# Antibody Fv variants against a DUF2622 domain-containing protein

The target was a DUF2622 domain-containing protein from Morganellaceae.

Target sequence: MSEYLVRVEIYDASIEDYEFLHNAMSGIGMYKSLHIQGLDLKALPDGTYFGASLLTAIALRDRVLAISRPLSSDEPSIFVAQVSDWASCLHSLN

Starting Fv, numbered sequentially along each chain: VH: EVQLVQSGAEVKKPGESLKISCKGSGYTFTSYSIAWVRQMPGKGLEWMGMIDLETSFTRYSPSFQGQVTISADKSITTAYLQWSSLKASDTAMYYCARKDYDDGWSYDYWGQGTLVTVSS VL: DIVMTQTPLSSPVTLGQPASISCRSSQSRDPEKLRRRLSWLQQRPGQPPRLLIYKASNRASGVPDRFSGSGAGTDFTLKISRVEAEDVGVYYCMQTLQSIPTFGGGTKVEIK

Predicted complex (target, then binder):
């Protein structure tokens, strides 16, 4: 199980298209918010997702591409990085 | 190798429900979406909507939003087009087509068509 | 949305002579992207549409080289260098640049 940061950009998408994207990403364990133990839920920057997965970075990228491309008017821009260490300064969702 | 096979012609009365199908074969479903296209008798082509078989995402042309339901069963690579209450104006040929995300985002394969006739 | 306008509506052609079909878009904001998302379909009588040309100028698999596409900006052309009997049918341009694709109104090619 590895932790990943995923950045996704889709084009000419509606608010509803982004809501679909967020829901579909959560279905593969990639979330637009962070739950840090002992803290309120934190919002990641727009288009950014974080989570754990058994998939390789390449396999995760392919899943993200399949999710995002029907929502976009052009090829989505996707970046997947396996993360060994991270730090944040994020706004609370609560 | 790549084929889109549609269900057979339908003759219906106004007010009846209908569900027609489009089964894809010879390719991997992660590379495509399926669109439905209407052709009224003697008229041109109208894009109705699409479904992505992997994610079940749907998009409808404004003219068809709320008029039909597009769905799929990804386990058998089959897309569906459905009416809850047919009208005589639904009499048309209906095609499914596969969107190729790899090259030009074109519709590279088309089904043979399903003729739907709605009359008293 | 992008409106695709085709001319002529009908193109009667003598066998062996060339045919030329025009397609014009209502929008020019992304002319380079439109060219990459512009395709031509052939529909023979009683048959489903068939992809003929994609990315404005690329022939689909199995399409004879007498078919050629060209264009840029908002103006696109499909040419048949020597019309054969099997080329009878309706030709449509199509844009897939936007989330809702649109077709041209169609051009009927027939033998006179």
């Amino acid at each position: 199980m590895s932790e990943y940061l995923v950045r996704v950009e889709i084009y000419d998408a509606s608010i509803e298209d982004y809501e679909f994207l967020h829901n579909a990403m959560s279905g593969i364990g990639m979330y637009k918010s962070l739950h840090i133990q002992g803290l309120d839920l934190k919002a990641l920057p727009d288009g950014t997702y974080f989570g754990a997965s058994l998939l390789t970075a390449i396999a995760l990228r392919d899943r993200v591409l399949a999710i995002s491309r029907p929502l976009s008017s052009d090829e989505p821009s996707i970046f997947v990085a396996q993360v060994s260490d991270w730090a944040s300064c994020l706004h609370s969702l609560n | 190798e790549v084929q889109l096979v549609q269900s057979g012609a339908e003759v219906k009365k106004p007010g009846e429900s209908l569900k027609i199908s489009c089964k894809g074969s010879g390719y991997t479903f992660t590379s495509y979406s399926i669109a439905w296209v209407r052709q009224m008798p003697g008229k041109g082509l109208e894009w109705m909507g699409m479904i992505d078989l992997e994610t079940s995402f749907t998009r409808y042309s404004p003219s068809f939003q709320g008029q039909v339901t597009i769905s799929a069963d990804k386990s058998i690579t089959t897309a569906y087009l459905q009416w809850s209450s047919l009208k005589a104006s639904d009499t048309a040929m209906y095609y499914c087509a596969r969107k190729d995300y790899d090259d030009g985002w074109s519709y590279d394969y088309w089904g043979q068509g399903t003729l739907v006739t709605v009359s008293s | 949305d992008i409106v695709m306008t085709q001319t002529p509506l009908s193109s009667p052609v003598t066998l062996g002579q060339p045919a030329s079909i025009s397609c014009r878009s209502s929008q020019s904001r992304d002319p380079e992207k439109l060219r990459r998302r512009l395709s031509w379909l052939q529909q023979r009588p009683g048959q489903p549409p068939r992809l003929l040309i994609y990315k404005a100028s690329n022939r689909a698999s199995g399409v004879p080289d007498r078919f050629s596409g060209s264009g840029a900006g908002t103006d696109f052309t499909l040419k048949i260098s020597r019309v054969e009997a099997e080329d009878v049918g309706v030709y449509y341009c199509m844009q897939t640049l936007q989330s809702i694709p649109t077709f041209g109104g169609g051009t009927k090619v027939e033998i006179k």

All structures and binding effects were computed rather than measured, and they may be mistaken.

## CDR-H3 and CDR-L3

The first trial made heavy-chain Tyr101→Arg in CDR-H3, where the tyrosine lay against target Arg69 and Pro70. Computed binding went down sharply, and the starting Fv remained the working design. The variant could not be placed reliably on the target, but repulsion between the new arginine and Arg69 was a plausible cause.

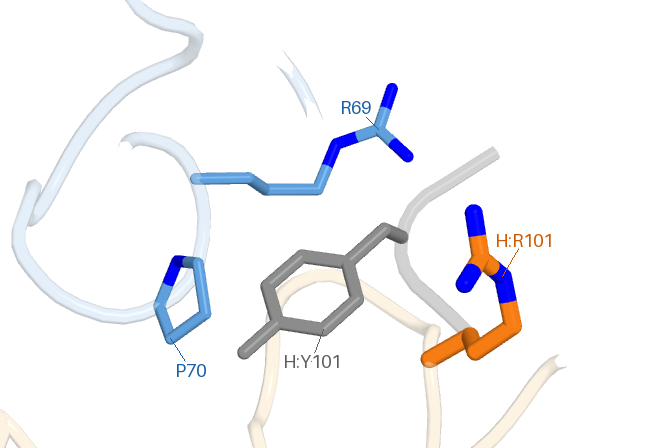
Heavy-chain Tyr101→Arg beside target Arg69 and Pro70, with the old side chain in gray, the new one in orange and target residues in blue. Each close-up shows one of several predicted models, with close polar atoms joined by dashes; the discussion ignores those that don't recur across predictions.

Light-chain Leu97→Ala shortened a CDR-L3 residue that only grazed target Ser73. Computed binding went up greatly, and the substitution entered the working design. Alanine made equally little contact, but CDR-L1 changed partners: light-chain Lys33 traded its salt bridge with target Asp74 for one with Asp12 and hydrogen-bonded to Ser73, while light-chain Arg36 paired with Asp74. Heavy-chain Tyr101 lost contact with target Pro70. The benefit was probably indirect, with the smaller side chain letting neighboring loops settle differently.

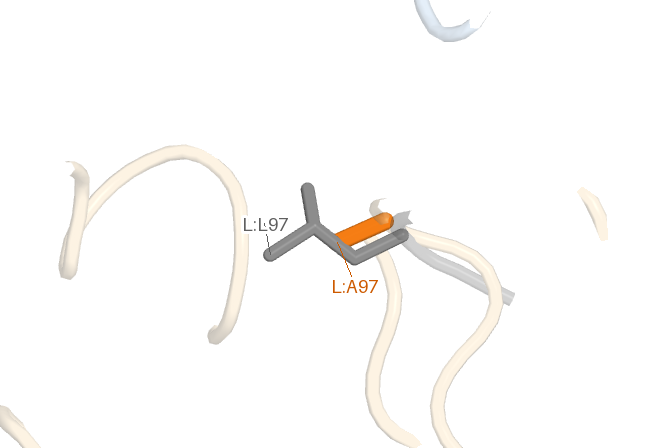
Light-chain Leu97→Ala, with no target residue near enough to be drawn.

Heavy-chain Tyr101→Glu replaced the ring, now resting on target Arg69 alone, with an acid. This was expected to reduce affinity severely, and no dependable bound structure emerged. A charge opposite to that of Arg69 apparently could not stand in for the aromatic surface.

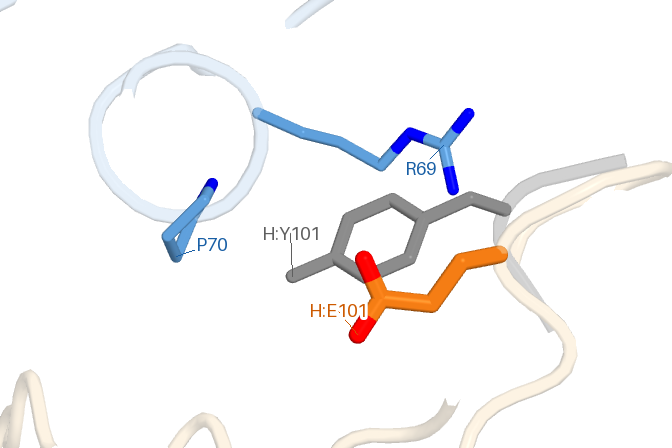
Heavy-chain Tyr101→Glu beside target Arg69 and Pro70.

Heavy-chain Tyr101→Arg was then tried with light-chain Ala97 present, again removing the ring from target Arg69. Computed binding went down steeply. The arginine lay along Arg69, bringing like charges together. That repulsion and the missing ring probably outweighed new contacts from heavy-chain Glu54 to target Ala66 and from heavy-chain Trp105 to target Glu75.

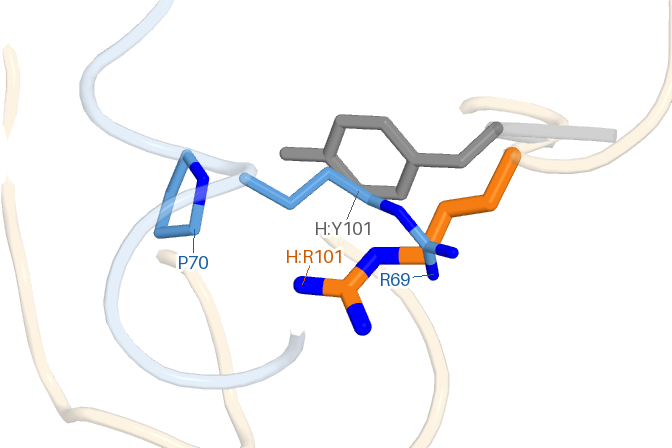
Heavy-chain Tyr101→Arg with target Arg69 and Pro70.

## CDR-H2 near target Asp17 and Phe20

Heavy-chain Arg59→Trp changed a residue that formed a salt bridge with target Asp17. The substitution was expected to reduce affinity greatly. The modelled complex was too uncertain to interpret, although a bulky neutral ring could not have preserved the charge pair.

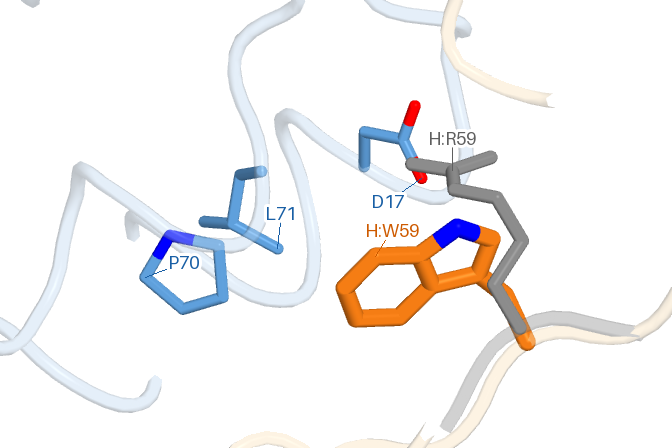
Heavy-chain Arg59→Trp, superimposed on the earlier design's pose, with target Asp17, Pro70 and Leu71.

Heavy-chain Phe57→Ile altered the side chain covering a hydrophobic patch of target Phe20, Pro70 and Leu71. Computed binding went down by a wide margin, and the variant had no well-defined position on the target. The shorter, branched isoleucine may have covered the patch less fully than the flat ring.

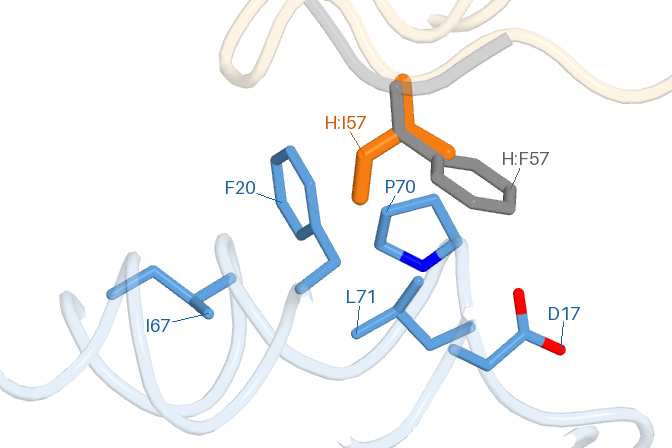
Heavy-chain Phe57→Ile among target Asp17, Phe20, Ile67, Pro70 and Leu71.

## The light-chain loops and CDR-H3

Light-chain Lys33→Leu replaced the CDR-L1 lysine that paired with target Asp12, hydrogen-bonded to Ser73 and lay against Ser73 and Asp74. Computed binding went down. Leucine kept only the packing against Asp74. Heavy-chain Tyr101 regained target Pro70 and light-chain Arg37 paired with target Glu75, but these apparently did not offset the lost polar contacts.

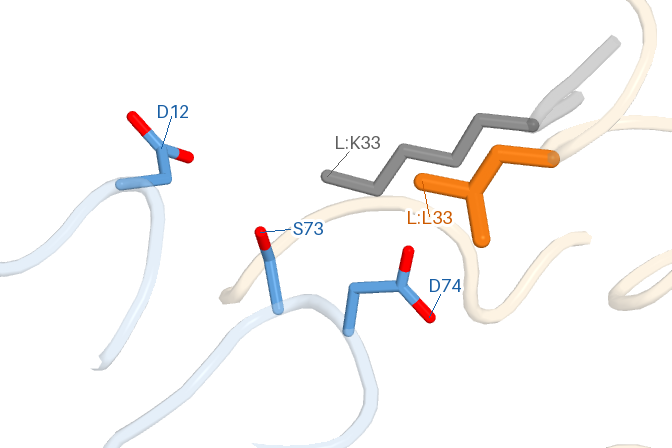
Light-chain Lys33→Leu near target Asp12, Ser73 and Asp74.

Heavy-chain Asp102→Glu lengthened a CDR-H3 acid that formed a salt bridge with target Arg69 in the working design. Computed binding was essentially unchanged, and aspartate was retained. Glutamate made the same bridge, suggesting that either length could reach.

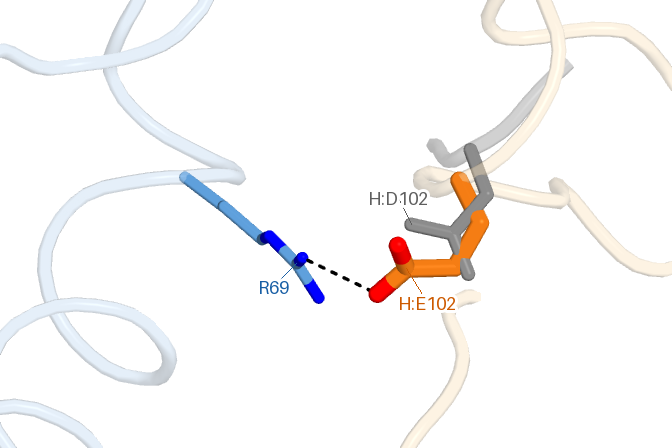
Heavy-chain Asp102→Glu beside target Arg69.

Light-chain Ser99→Lys changed a CDR-L3 residue in only marginal contact with target Asp12 and Ser73. It was expected to enhance affinity and was carried forward. The lysine formed a salt bridge with target Asp17, hydrogen-bonded to the Asp12 backbone and lay against Asp12 and Ser73. Heavy-chain Trp105 also gained a hydrogen bond to target Glu75. The long, positive side chain probably engaged an acidic surface that serine was too short to use.

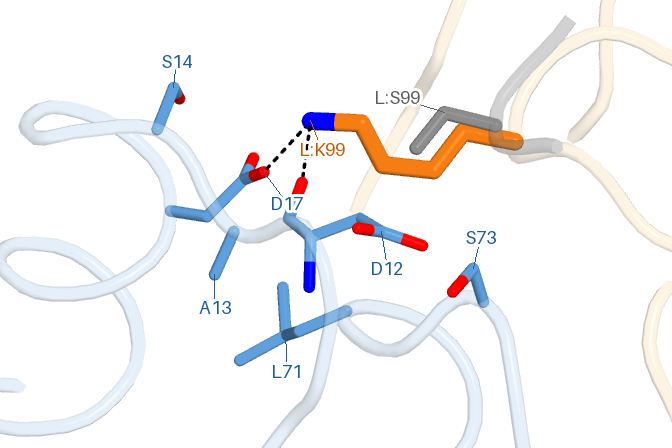
Light-chain Ser99→Lys with target Asp12, Ala13, Ser14, Asp17, Leu71 and Ser73.

Heavy-chain Tyr101→Phe removed the hydroxyl from the ring resting on target Arg69. Computed binding held about level, so tyrosine stayed. Phenylalanine contacted both Arg69 and Pro70. Set beside the charged replacements, this suggested that the ring mattered and the hydroxyl contributed little.

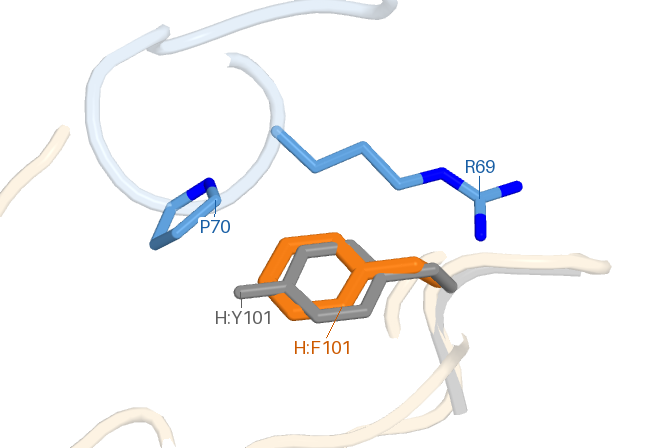
Heavy-chain Tyr101→Phe beside target Arg69 and Pro70.

Light-chain Arg36→Tyr replaced a CDR-L1 salt-bridge partner of target Asp74. Little change in affinity was expected, and the substitution was not adopted. Tyrosine found no lasting contact with the target. Light-chain Lys33 gave up its bonds to target Asp12 and Ser73 and paired with Asp74 instead, which may have compensated for the missing arginine.

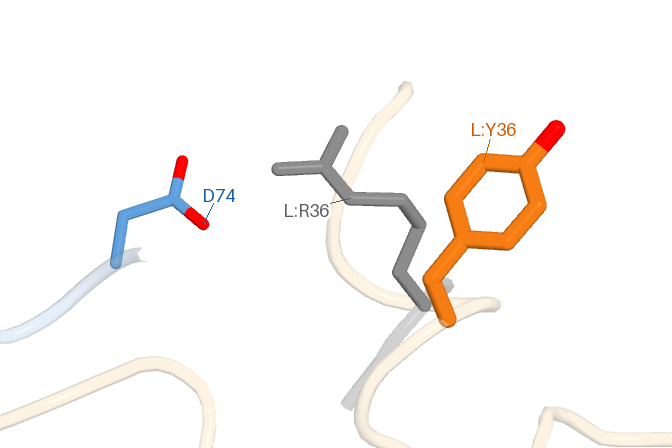
Light-chain Arg36→Tyr near target Asp74.

Light-chain Lys33→Ser shortened the lysine that, in the working design, paired with target Asp12, hydrogen-bonded to the backbone and side chain of Ser73, and lay against Ser73 and Asp74. This was expected to reduce affinity. Serine only brushed Asp74. Light-chain Arg29 took over the salt bridge to Asp12, but seemingly could not replace everything the lysine had provided.

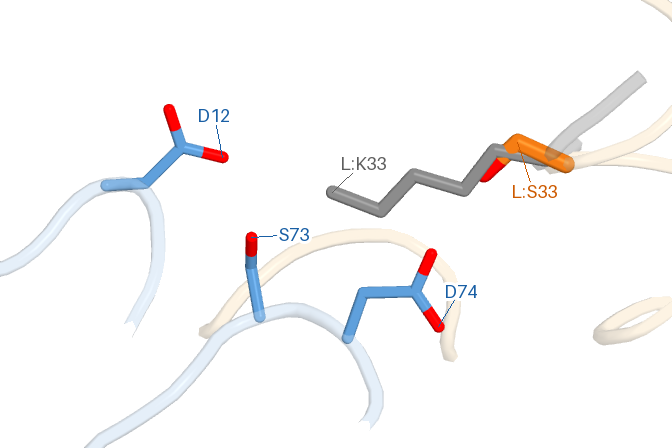
Light-chain Lys33→Ser near target Asp12, Ser73 and Asp74.

The next trial repeated light-chain Lys33→Leu with light-chain Lys99 in place, starting from those same contacts with target Asp12, Ser73 and Asp74. Again computed binding went down, and leucine touched only Asp74. Since neither a small polar residue nor a hydrophobic one matched lysine, the position probably depended on both reach and a charged hydrogen-bond donor.

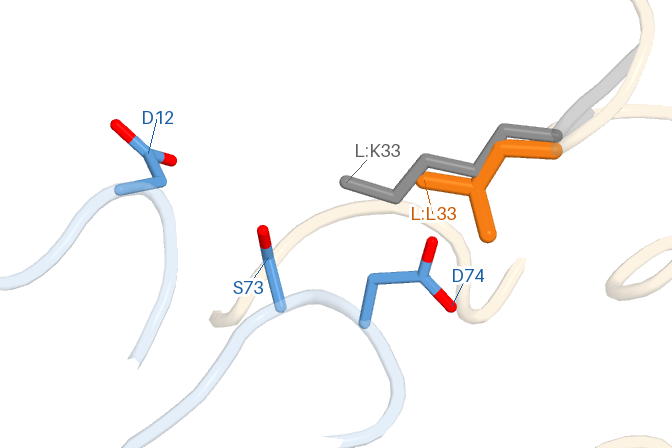
Light-chain Lys33→Leu with target Asp12, Ser73 and Asp74.

Heavy-chain Tyr101→Arg was also made in this working design, where the tyrosine still rested on target Arg69. It was expected to reduce affinity drastically. The arginine scarcely reached Arg69, heavy-chain Asp102 lost its salt bridge to that residue, and heavy-chain Trp105 lost contact with target Ser72, although heavy-chain Glu54 gained packing against target Ala66. Exchanging the ring for a like charge again seemed the likely cause.

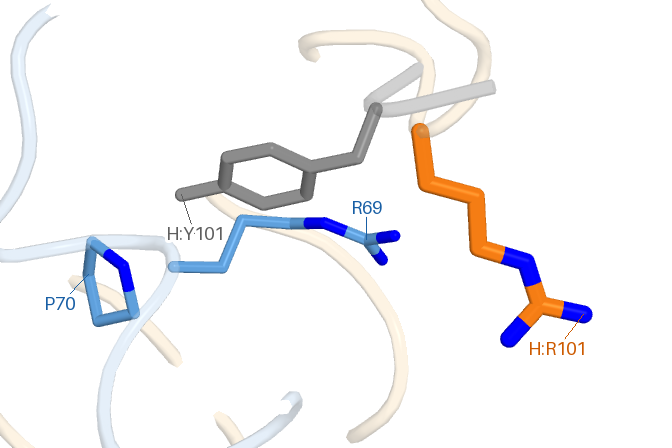
Heavy-chain Tyr101→Arg near target Arg69 and Pro70.

## CDR-H2 along the target helix

Heavy-chain Asp52→Pro changed a residue lying against target Pro70. Computed binding went down. The proline kept that contact, but heavy-chain Phe57 lost its own with Pro70, and heavy-chain Trp105 lost its hydrogen bond to target Glu75. New packing appeared elsewhere, against target Ala66, Pro70 and Ser72, so the contacts gave no simple explanation. Proline's rigid backbone may have distorted the loop.

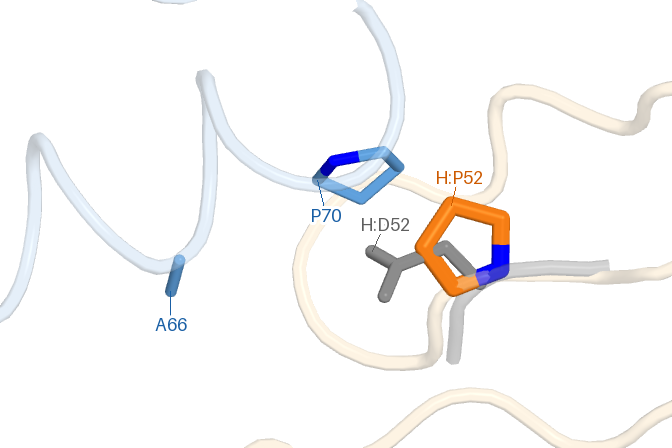
Heavy-chain Asp52→Pro near target Ala66 and Pro70.

Heavy-chain Glu54→Tyr replaced an acid that had paired with target Arg63 in the starting Fv but only skimmed Ala66 in the working design. Computed binding went up, and the substitution was kept. The tyrosine lay against target Ala66 and Ile67, a nonpolar surface probably better suited to a ring than to a carboxylate. Heavy-chain Ser31 gained a backbone hydrogen bond to target Arg69, and heavy-chain Tyr101 regained target Pro70. The bonds from heavy-chain Asp102 to target Arg69 and from heavy-chain Trp105 to target Glu75 were lost.

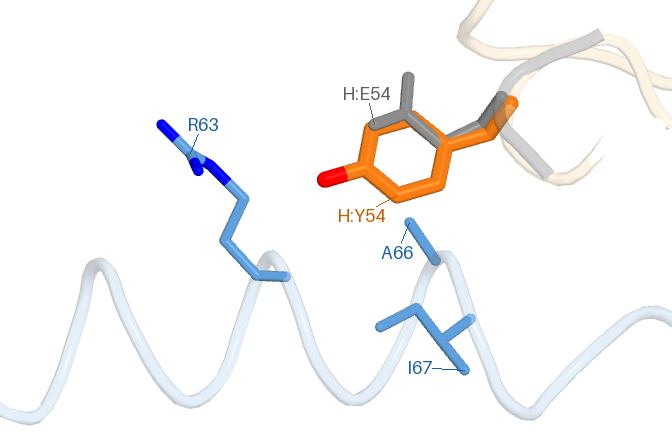
Heavy-chain Glu54→Tyr beside target Arg63, Ala66 and Ile67.

With heavy-chain Tyr54 present, heavy-chain Phe57→Ile again replaced the ring covering target Phe20, Pro70 and Leu71. It was expected to reduce affinity, though less severely than before, and was set aside. Isoleucine touched the same residues. Heavy-chain Arg59 and light-chain Lys99 gained hydrogen bonds to the target backbone, while heavy-chain Tyr101 lost target Pro70. These changes did not clearly explain the decline, but isoleucine may have fitted the patch less closely.

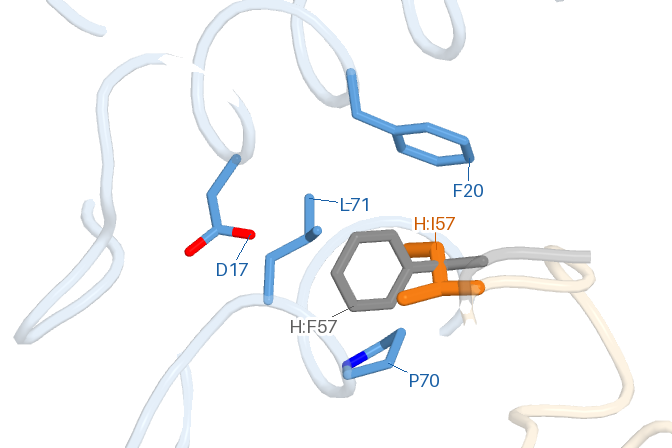
Heavy-chain Phe57→Ile among target Asp17, Phe20, Pro70 and Leu71.

## The whole interface

The best design combined light-chain Leu97→Ala, light-chain Ser99→Lys and heavy-chain Glu54→Tyr. Together they were expected to enhance affinity greatly over the starting Fv.

Final Fv: VH: EVQLVQSGAEVKKPGESLKISCKGSGYTFTSYSIAWVRQMPGKGLEWMGMIDLYTSFTRYSPSFQGQVTISADKSITTAYLQWSSLKASDTAMYYCARKDYDDGWSYDYWGQGTLVTVSS VL: DIVMTQTPLSSPVTLGQPASISCRSSQSRDPEKLRRRLSWLQQRPGQPPRLLIYKASNRASGVPDRFSGSGAGTDFTLKISRVEAEDVGVYYCMQTAQKIPTFGGGTKVEIK

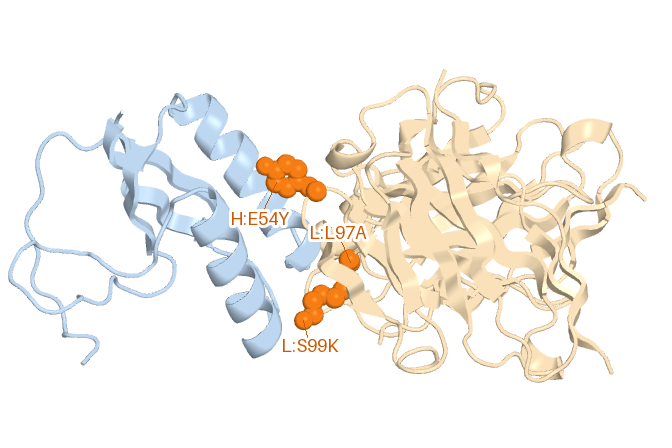
The final complex, with the target in pale blue, the Fv in pale orange and side chains that differ from the start as orange spheres.

Against the target's helices, the predictions favored aromatic heavy-chain residues: Tyr54 on target Ala66 and Ile67, Phe57 on target Phe20, Pro70 and Leu71, and tyrosine or phenylalanine at position 101 on target Arg69 and Pro70. Heavy-chain Thr55 lay against target Phe20 and Ile67, and heavy-chain Trp105 along the target loop from Ser72 to Glu75, but neither was varied.

At the target's acidic residues, the predictions favored long, positive side chains: heavy-chain Arg59 and light-chain Lys99 at target Asp17, and light-chain Lys33 between target Asp12 and Ser73. Light-chain Arg36 and Arg37 both paired with target Asp74, although position 36 tolerated tyrosine. Light-chain position 97 did better with a small alanine than with leucine, despite making almost no direct contact, and heavy-chain position 102 accepted either acid.

The predictions disfavored a charge of either sign at heavy-chain position 101, as well as heavy-chain proline at 52, isoleucine at 57 and tryptophan at 59, and leucine or serine in place of light-chain Lys33.